# Shaping a minibinder against an immunity protein 35 domain

The binder covers a surface of loops and helices on an immunity protein 35 domain-containing protein from Streptomycetaceae. Exposed leucines and aromatic rings lie there among acidic and basic side chains. Every effect on binding described here rests on a computed assessment of a modelled structure, not on an experiment.

Target sequence: MREQDEALQAAAAFLARSQRDTEPPLAIDTELVRESNGLLIVPYNSVQYLASREAREQLLDCWPILVDLERGDVRFGTLEERHLWKNTSA

Starting design, an 87-residue minibinder: HISALEATYGAYVKRLVPVFKELGIELESEKDYEDAYLLAALAAGPSSRKEIEKQAEKILKKKGSKVPPKELISAVDNLVEELAAER

Modelled complex:
């Protein structure tokens, strides 16, 4: 797999291609990027939220982008993978 | 022109109101909406269980509800899952 910087650039390009005109501007949240199980987990949200960290600006439906560090594949996470980015309390 | 962010916030609040109402909790003010939204935002993000429970307990105490915090959190979390699936 490429270095983390290359993986983040791929995730940002993927996000830009995936963004819809009806959405607020989106960007990756570099503060919350982490690695697990060979995947780089790249959260994203609205540019406004990333600047302000105000909860009312946080989009509630932004599942993170996953980058396969070995193969370089880029995609959104799935429901079965939610434990990778969601706090799963018992 | 309504910004996409303002429209999205409003749409999410409209989805939260019936979730709380099903549990017997009426959201009546802008502060109530903001408090409910914060709970959903914490559930959607990487927040600790303790932070999520603290916010749920705050809402339940303010509204005088005897709903267990775990039940409110589960209902809000289910909504967050639905929102993500609809995206």
């Amino acid at each position: 797999m490429r270095e983390q910087d290359e993986a983040l650039q791929a995730a940002a390009a993927f996000l830009a291609r995936s963004q819809r005109d009806t959405e607020p501007p989106l960007a990756i949240d570099t503060e919350l990027v982490r690695e697990s199980n060979g995947l780089l987990i790249v959260p994203y949200n609205s540019v406004q939220y990333l600047a302000s960290r105000e909860a009312r600006e946080q989009l509630l439906d932004c599942w993170p982008i996953l980058v396969d560090l070995e193969r370089g594949d880029v995609r959104f996470g799935t429901l079965e993978e939610r434990h990778l980015w969601k706090n799963t309390s018992a | 022109h309504i910004s996409a962010l303002e429209a999205t916030y409003g749409a999410y609040v409209k989805r939260l109101v019936p979730v709380f109402k099903e549990l017997g909790i009426e959201l009546e003010s802008e502060k109530d909406y903001e408090d409910a939204y914060l709970l959903a935002a914490l559930a959607a993000g990487p927040s600790s269980r303790k932070e999520i429970e603290k916010q749920a307990e705050k809402i339940l105490k303010k509204k005088g509800s005897k709903v267990p915090p775990k039940e409110l959190i589960s209902a809000v979390d289910n909504l967050v899952e639905e929102l993500a699936a609809e995206r």

Binder helix 1 runs past target Pro24 and Leu59, while helix 2 meets target Arg56, Gln58 and Leu60. Helix 4 offers acidic side chains to target Arg82 and Lys86, and the binder's terminal Arg87 pairs with target Glu23 and Asp61. Each mutant changes binder residues in the best design so far and is compared with that design.

## A41S/D77P

With A41S/D77P, predicted affinity is far lower than for the starting design. Binder Ala41 had rested against target Gln58 and hydrogen-bonded to it through the backbone, while binder Asp77 had formed salt bridges with target Arg82 and Lys86. The mutant cannot be placed reliably. Proline removes a charge and may distort helix 4, though serine could share the blame.

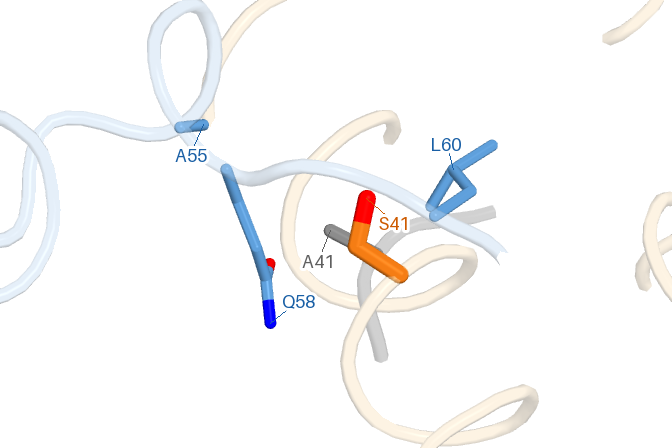
A41S is shown with the old side chain in gray, the new one in orange, and target Ala55, Gln58 and Leu60 in blue. Dashes in these pictures mark polar contacts in a single prediction; the text follows the consensus of the predictions, so the two can differ.

## E30D/E34Y/A41S

E30D/E34Y/A41S scores below the starting design. Both helix 2 glutamates had paired with target Arg56. In the mutant's altered pose, the shorter Asp30 holds no lasting contact, Tyr34 only grazes target Arg56 and Leu60, and Ser41 hydrogen-bonds to target Gln58. Losing both salt bridges plausibly contributes to the drop.

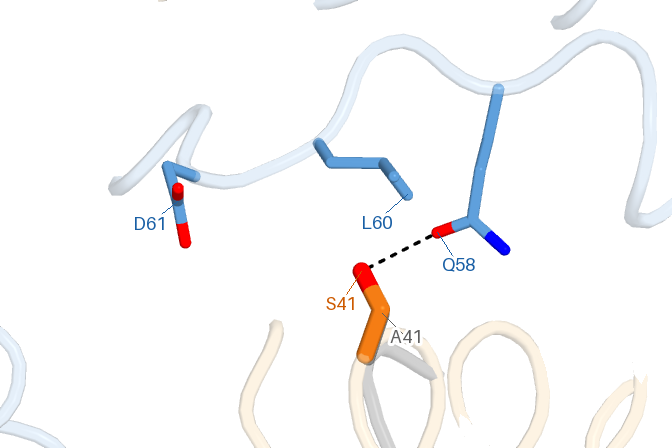
A41S appears beside target Gln58, Leu60 and Asp61, with the old binder superposed on the new pose.

## Y37F/A40K

Predicted affinity is far lower for Y37F/A40K. In helix 2, Tyr37 had lain against target Ala55, Arg56 and Leu60 and hydrogen-bonded to the Gln58 backbone; binder Ala40 had also met target Leu60. No dependable pose emerges. Phenylalanine lacks the bonding hydroxyl, and lysine brings bulk and charge to a nonpolar contact, so either could be responsible.

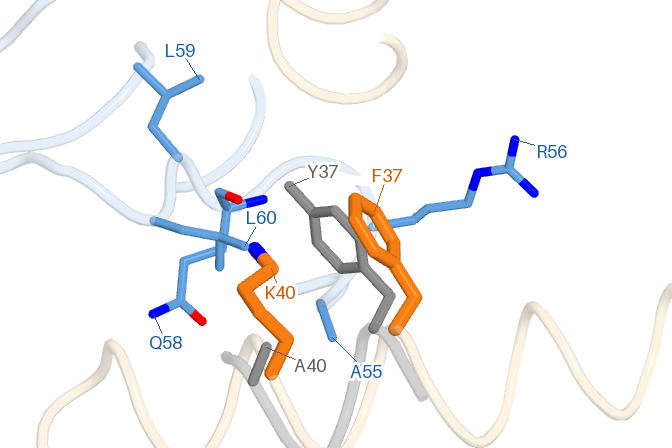
Y37F/A40K is overlaid on the earlier pose near target Arg56, Gln58 and Leu60.

## A4H/L5K

The A4H/L5K mutant scores far below the starting design. Both helix 1 positions had touched target Pro24, with binder Leu5 also reaching target Gln48 and Glu57. The new placement is uncertain, but larger or charged side chains may fit this patch poorly.

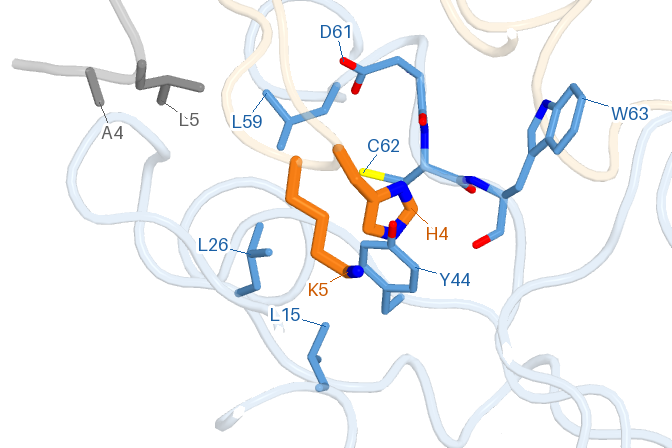
A4H/L5K is superposed on the earlier pose, with target Leu26, Tyr44, Leu59 and Trp63 among the residues drawn.

## P46Y/S47A

P46Y/S47A has higher predicted affinity and becomes the best design so far. In the loop after helix 2, Pro46 had only skimmed target Leu32, Trp85 and Asn87. Tyrosine now settles against target Leu32, Pro43 and Trp85, a hydrophobic patch suited to a broad ring. Binder position 47 merely trades a faint contact with target Asn87 for one with Lys86. The ring offers the likelier explanation, although neither change is tested alone.

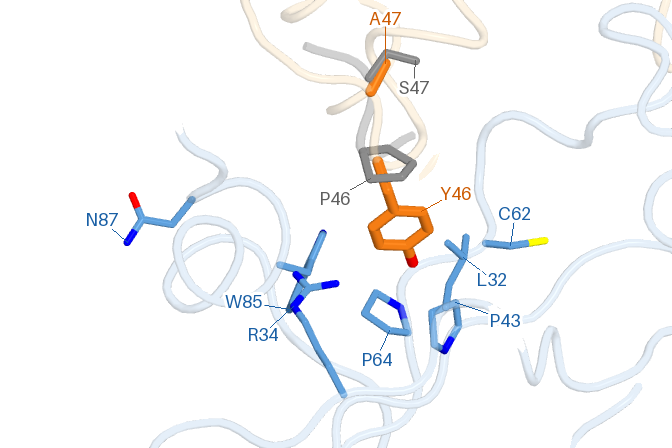
P46Y/S47A is shown with target Leu32, Pro43, Trp85 and Asn87.

## A4P/R49Q

A4P/R49Q scores above the best design so far, and both changes are kept. Binder position 4 shifts its light contact from target Thr22 to Pro24. In helix 3, Arg49 had brushed target Thr88 and Ala90, whereas Gln49 brushes target Ser89. Such marginal contacts do not explain the gain.

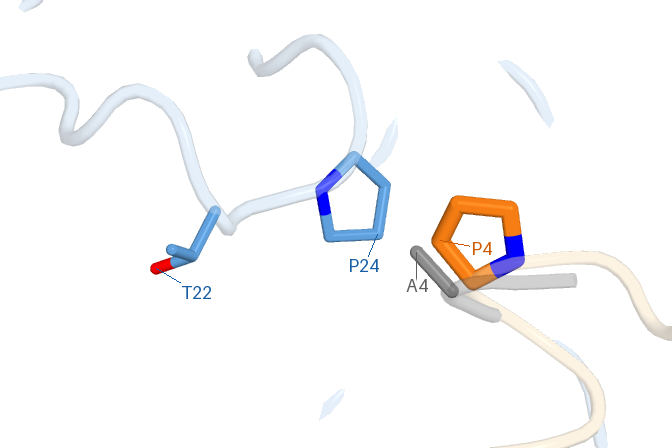
A4P is drawn beside target Thr22 and Pro24.

## Y9E/Y46W

For Y9E/Y46W, predicted affinity is far lower. Binder Trp46 covers the same target patch as the tyrosine, but Glu9 in helix 1 scarcely reaches target Arg56, against which binder Tyr9 had rested. Binder Glu30 also loses its salt bridge to that arginine. New hydrogen bonds to target Leu60 and Lys86 do not compensate. Weaker engagement of the arginine is a plausible cause, though tryptophan may carry its own cost.

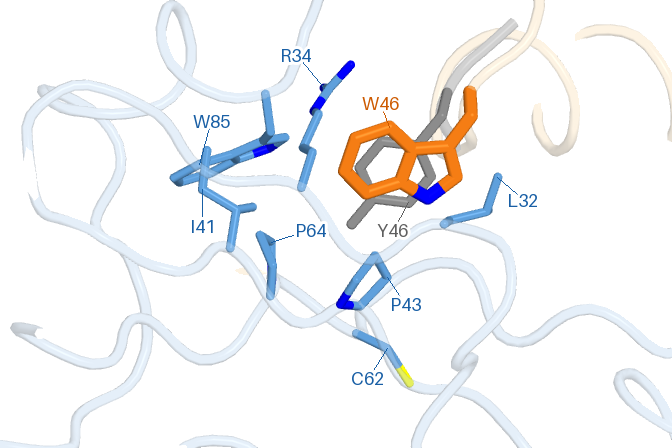
Y46W appears among target Leu32, Pro43, Pro64 and Trp85.

## G10Q/P18K

G10Q/P18K scores about level with the best design so far and is not kept. Neither helix 1 position engages the target before or after, which fits the result. Elsewhere, binder Leu5 gains contact with target Leu59, and binder Gln49 with target Ala90, without evident benefit.

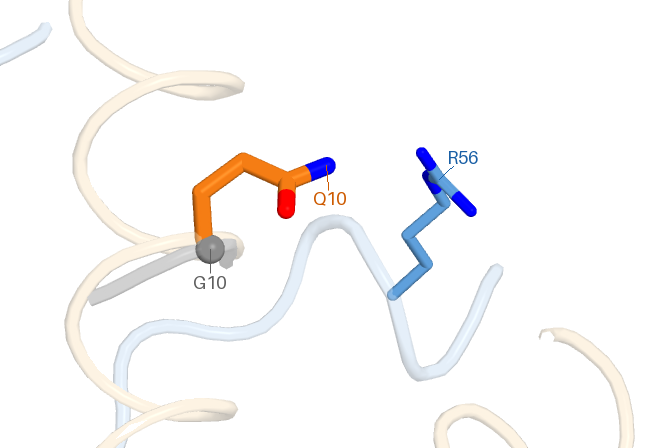
G10Q is shown with target Arg56.

## E30V/Y37E

Predicted affinity is far lower with E30V/Y37E. Valine cannot make binder Glu30's salt bridge to target Arg56, and glutamate lacks the ring that binder Tyr37 had set against target Ala55, Arg56 and Leu60. No trustworthy pose is found, perhaps because helix 2 gives up charge pairing and nonpolar packing together.

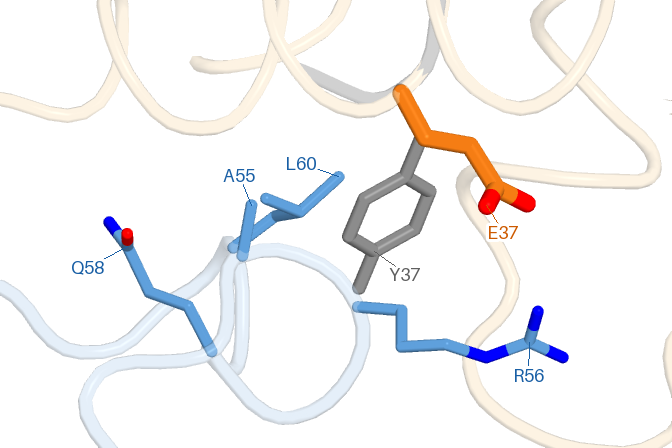
Y37E is overlaid on the earlier pose beside target Ala55, Arg56, Gln58 and Leu60.

## L5Y/A7Y/A43M

L5Y/A7Y/A43M scores far below the best design so far. Binder Tyr5 loses the leucine's contacts with target Pro24, Gln48 and Glu57, and binder position 7 stays out of the interface. In helix 2, Met43 keeps the backbone hydrogen bonds to target Arg82 and Lys86, but binder Ala40 and Ala41 lose their packing against target Leu60 and Gln58. The added bulk may prevent a close fit.

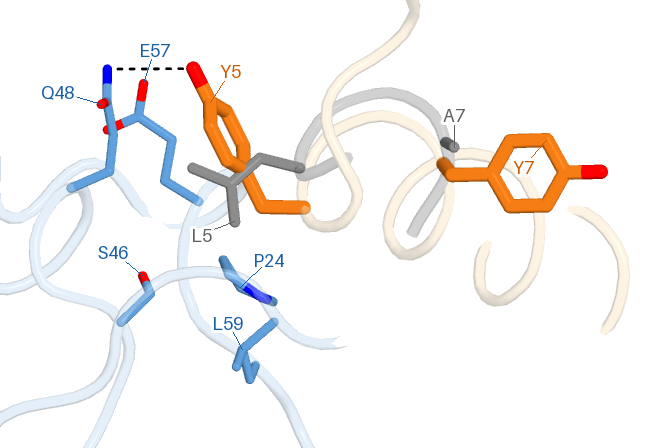
L5Y/A7Y is drawn with target Pro24, Gln48, Glu57 and Leu59.

## Y37F/Y46P

Y37F/Y46P gives far lower predicted affinity. The binder loses both the hydroxyl able to bond to the target Gln58 backbone and the ring covering target Leu32, Pro43 and Trp85, and its placement becomes uncertain. Both mutants containing Phe37 lack a reliable pose, which suggests that the hydroxyl matters without isolating it.

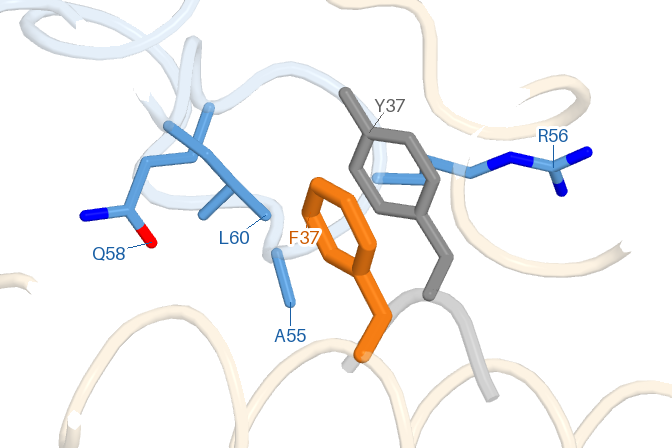
Y37F is shown beside target Ala55, Arg56, Gln58 and Leu60.

## I52W/K70D

The I52W/K70D mutant scores far below the best design so far. In helix 3, Trp52 presses against target Lys86, which the isoleucine had only grazed, and binder Leu42 gains a backbone hydrogen bond to that lysine. Position 70 in helix 4 remains unengaged. The contacts leave this loss unexplained.

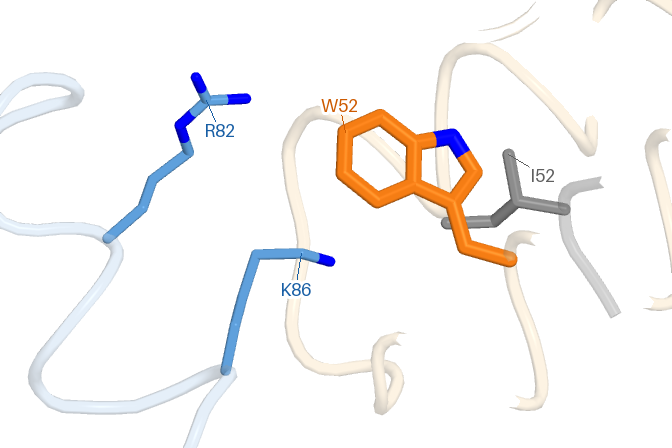
I52W appears with target Arg82 and Lys86.

## Y12W/A44R

With Y12W/A44R, predicted affinity is far lower. In helix 1, Trp12 retains contact with target Leu60 but loses the tyrosine's hydrogen bond to target Asp61. In helix 2, Arg44 also stays on target Leu60 and adds a bond to the Cys62 backbone. Despite gains elsewhere, binder Ala40 and Ala41 lose their hold on target Leu60 and Gln58, suggesting that the long arginine disturbs the seating of helix 2.

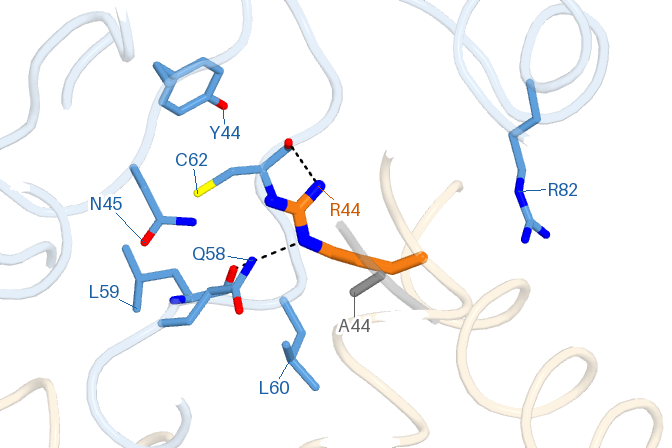
A44R is shown among target Gln58, Leu60, Cys62 and Arg82.

## Y12H/A44S/Y46P

Y12H/A44S/Y46P scores far below the best design so far. Binder His12 and Ser44 still meet target Leu60; the histidine lacks the bond to target Asp61, while the serine adds one to target Gln58. Binder Pro46 retains target Leu32 but loses Pro43 and Trp85. Uncovering that patch probably accounts for part of the fall.

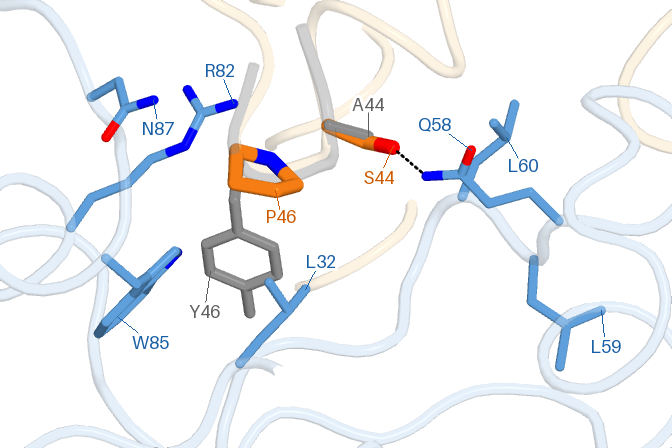
A44S/Y46P is drawn with target Leu32, Gln58, Leu60 and Trp85.

## Y46P/A47S/Q49R

Y46P/A47S/Q49R, which restores three starting residues, has far lower predicted affinity. Binder Pro46 again reaches only Leu32 of the target patch, while binder Ser47 and Arg49 just skim target Asn87. Binder Ala43 loses its backbone bond to target Arg82, although binder Glu81 gains packing there. The result supports the inference that a ring at binder position 46 helps.

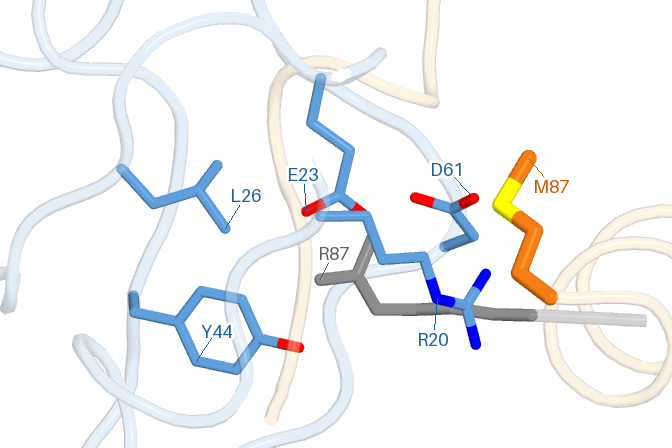
The earlier-pose overlay of R87M, from the L5A/R87M mutant, shows target Arg20, Glu23, Tyr44 and Asp61.

## L5A/R87M

L5A/R87M, tried just before the three-residue reversion and from the same parent, scores far below the best design so far. Alanine shortens the side chain that had reached target Pro24, Gln48 and Glu57. Methionine cannot reproduce binder Arg87's salt bridges to target Glu23 and Asp61, and is a poor hydrogen-bond partner for target Tyr44. No reliable pose remains, and either loss could be the cause.

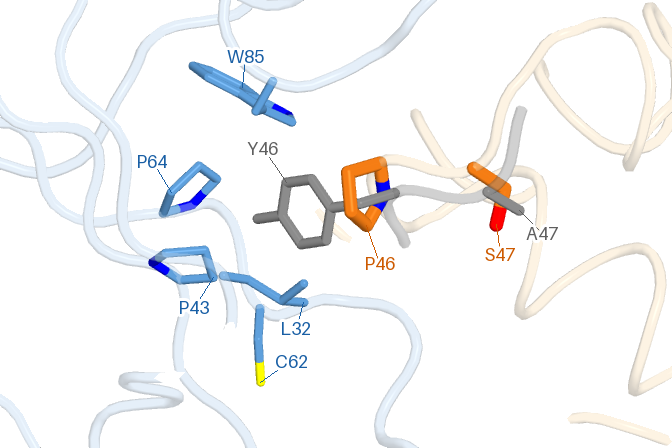
Y46P/A47S, from the reversion mutant, is shown with target Leu32, Pro43 and Trp85.

## Y12N/E22G/A85E

Y12N/E22G/A85E scores above the best design so far, and all three changes are kept. Binder Asn12 stays against target Leu60 without the tyrosine's bond to target Asp61, so that bond appears dispensable. Position 22 in helix 1 remains outside the interface, Glu85 in helix 4 newly grazes target Leu79, and binder Leu5 gains target Leu59. These small shifts do not clearly explain the improvement.

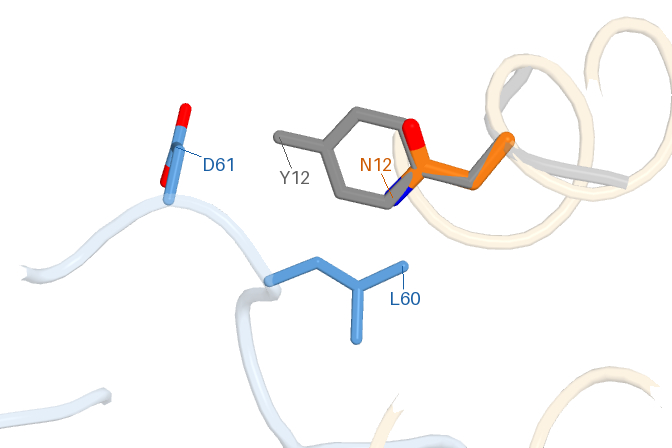
Y12N appears beside target Leu60 and Asp61.

## The resulting design

The best design overall carries A4P/Y12N/E22G/P46Y/S47A/R49Q/A85E. Its predicted affinity is far higher than that of the starting design, and its interface is modelled with confidence.

Final sequence: HISPLEATYGANVKRLVPVFKGLGIELESEKDYEDAYLLAALAAGYASQKEIEKQAEKILKKKGSKVPPKELISAVDNLVEELAEER

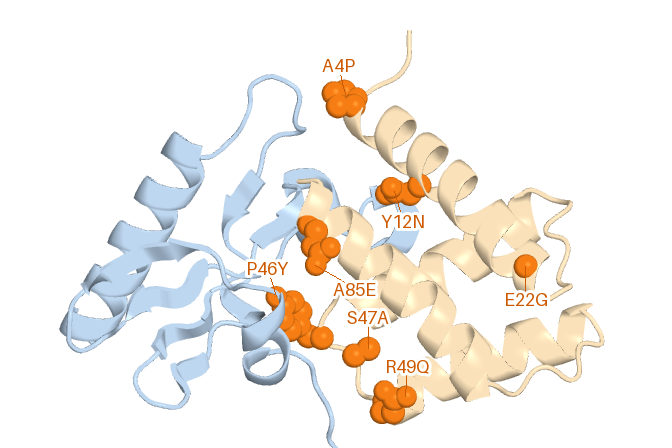
The final complex shows the target in pale blue and the binder in pale orange, with side chains that differ from the start as orange spheres.

## What this target wants from a binder

The predictions favor a helix 2 seated closely on target Gln58 and Leu60, with binder Tyr37 supplying a ring and hydroxyl, and small alanines at binder positions 40, 41 and 44. They also favor binder Tyr46 over target Leu32, Pro43 and Trp85, and binder Leu5 against target Pro24 and Leu59. At binder position 12, asparagine suffices.

Complementary charges surround this packing. Binder Glu34 pairs with target Arg56, which binder Tyr9 also flanks; binder Asp77 and Glu81 pair with target Arg82; and binder Arg87 pairs with target Glu23 and Asp61.

Because changes always come in groups, each preference is an inference. On that basis, the predictions argue against crowding the helix 2 alanines, replacing binder Leu5 or Tyr37, removing these charge partners, or placing proline at binder position 46 or 77.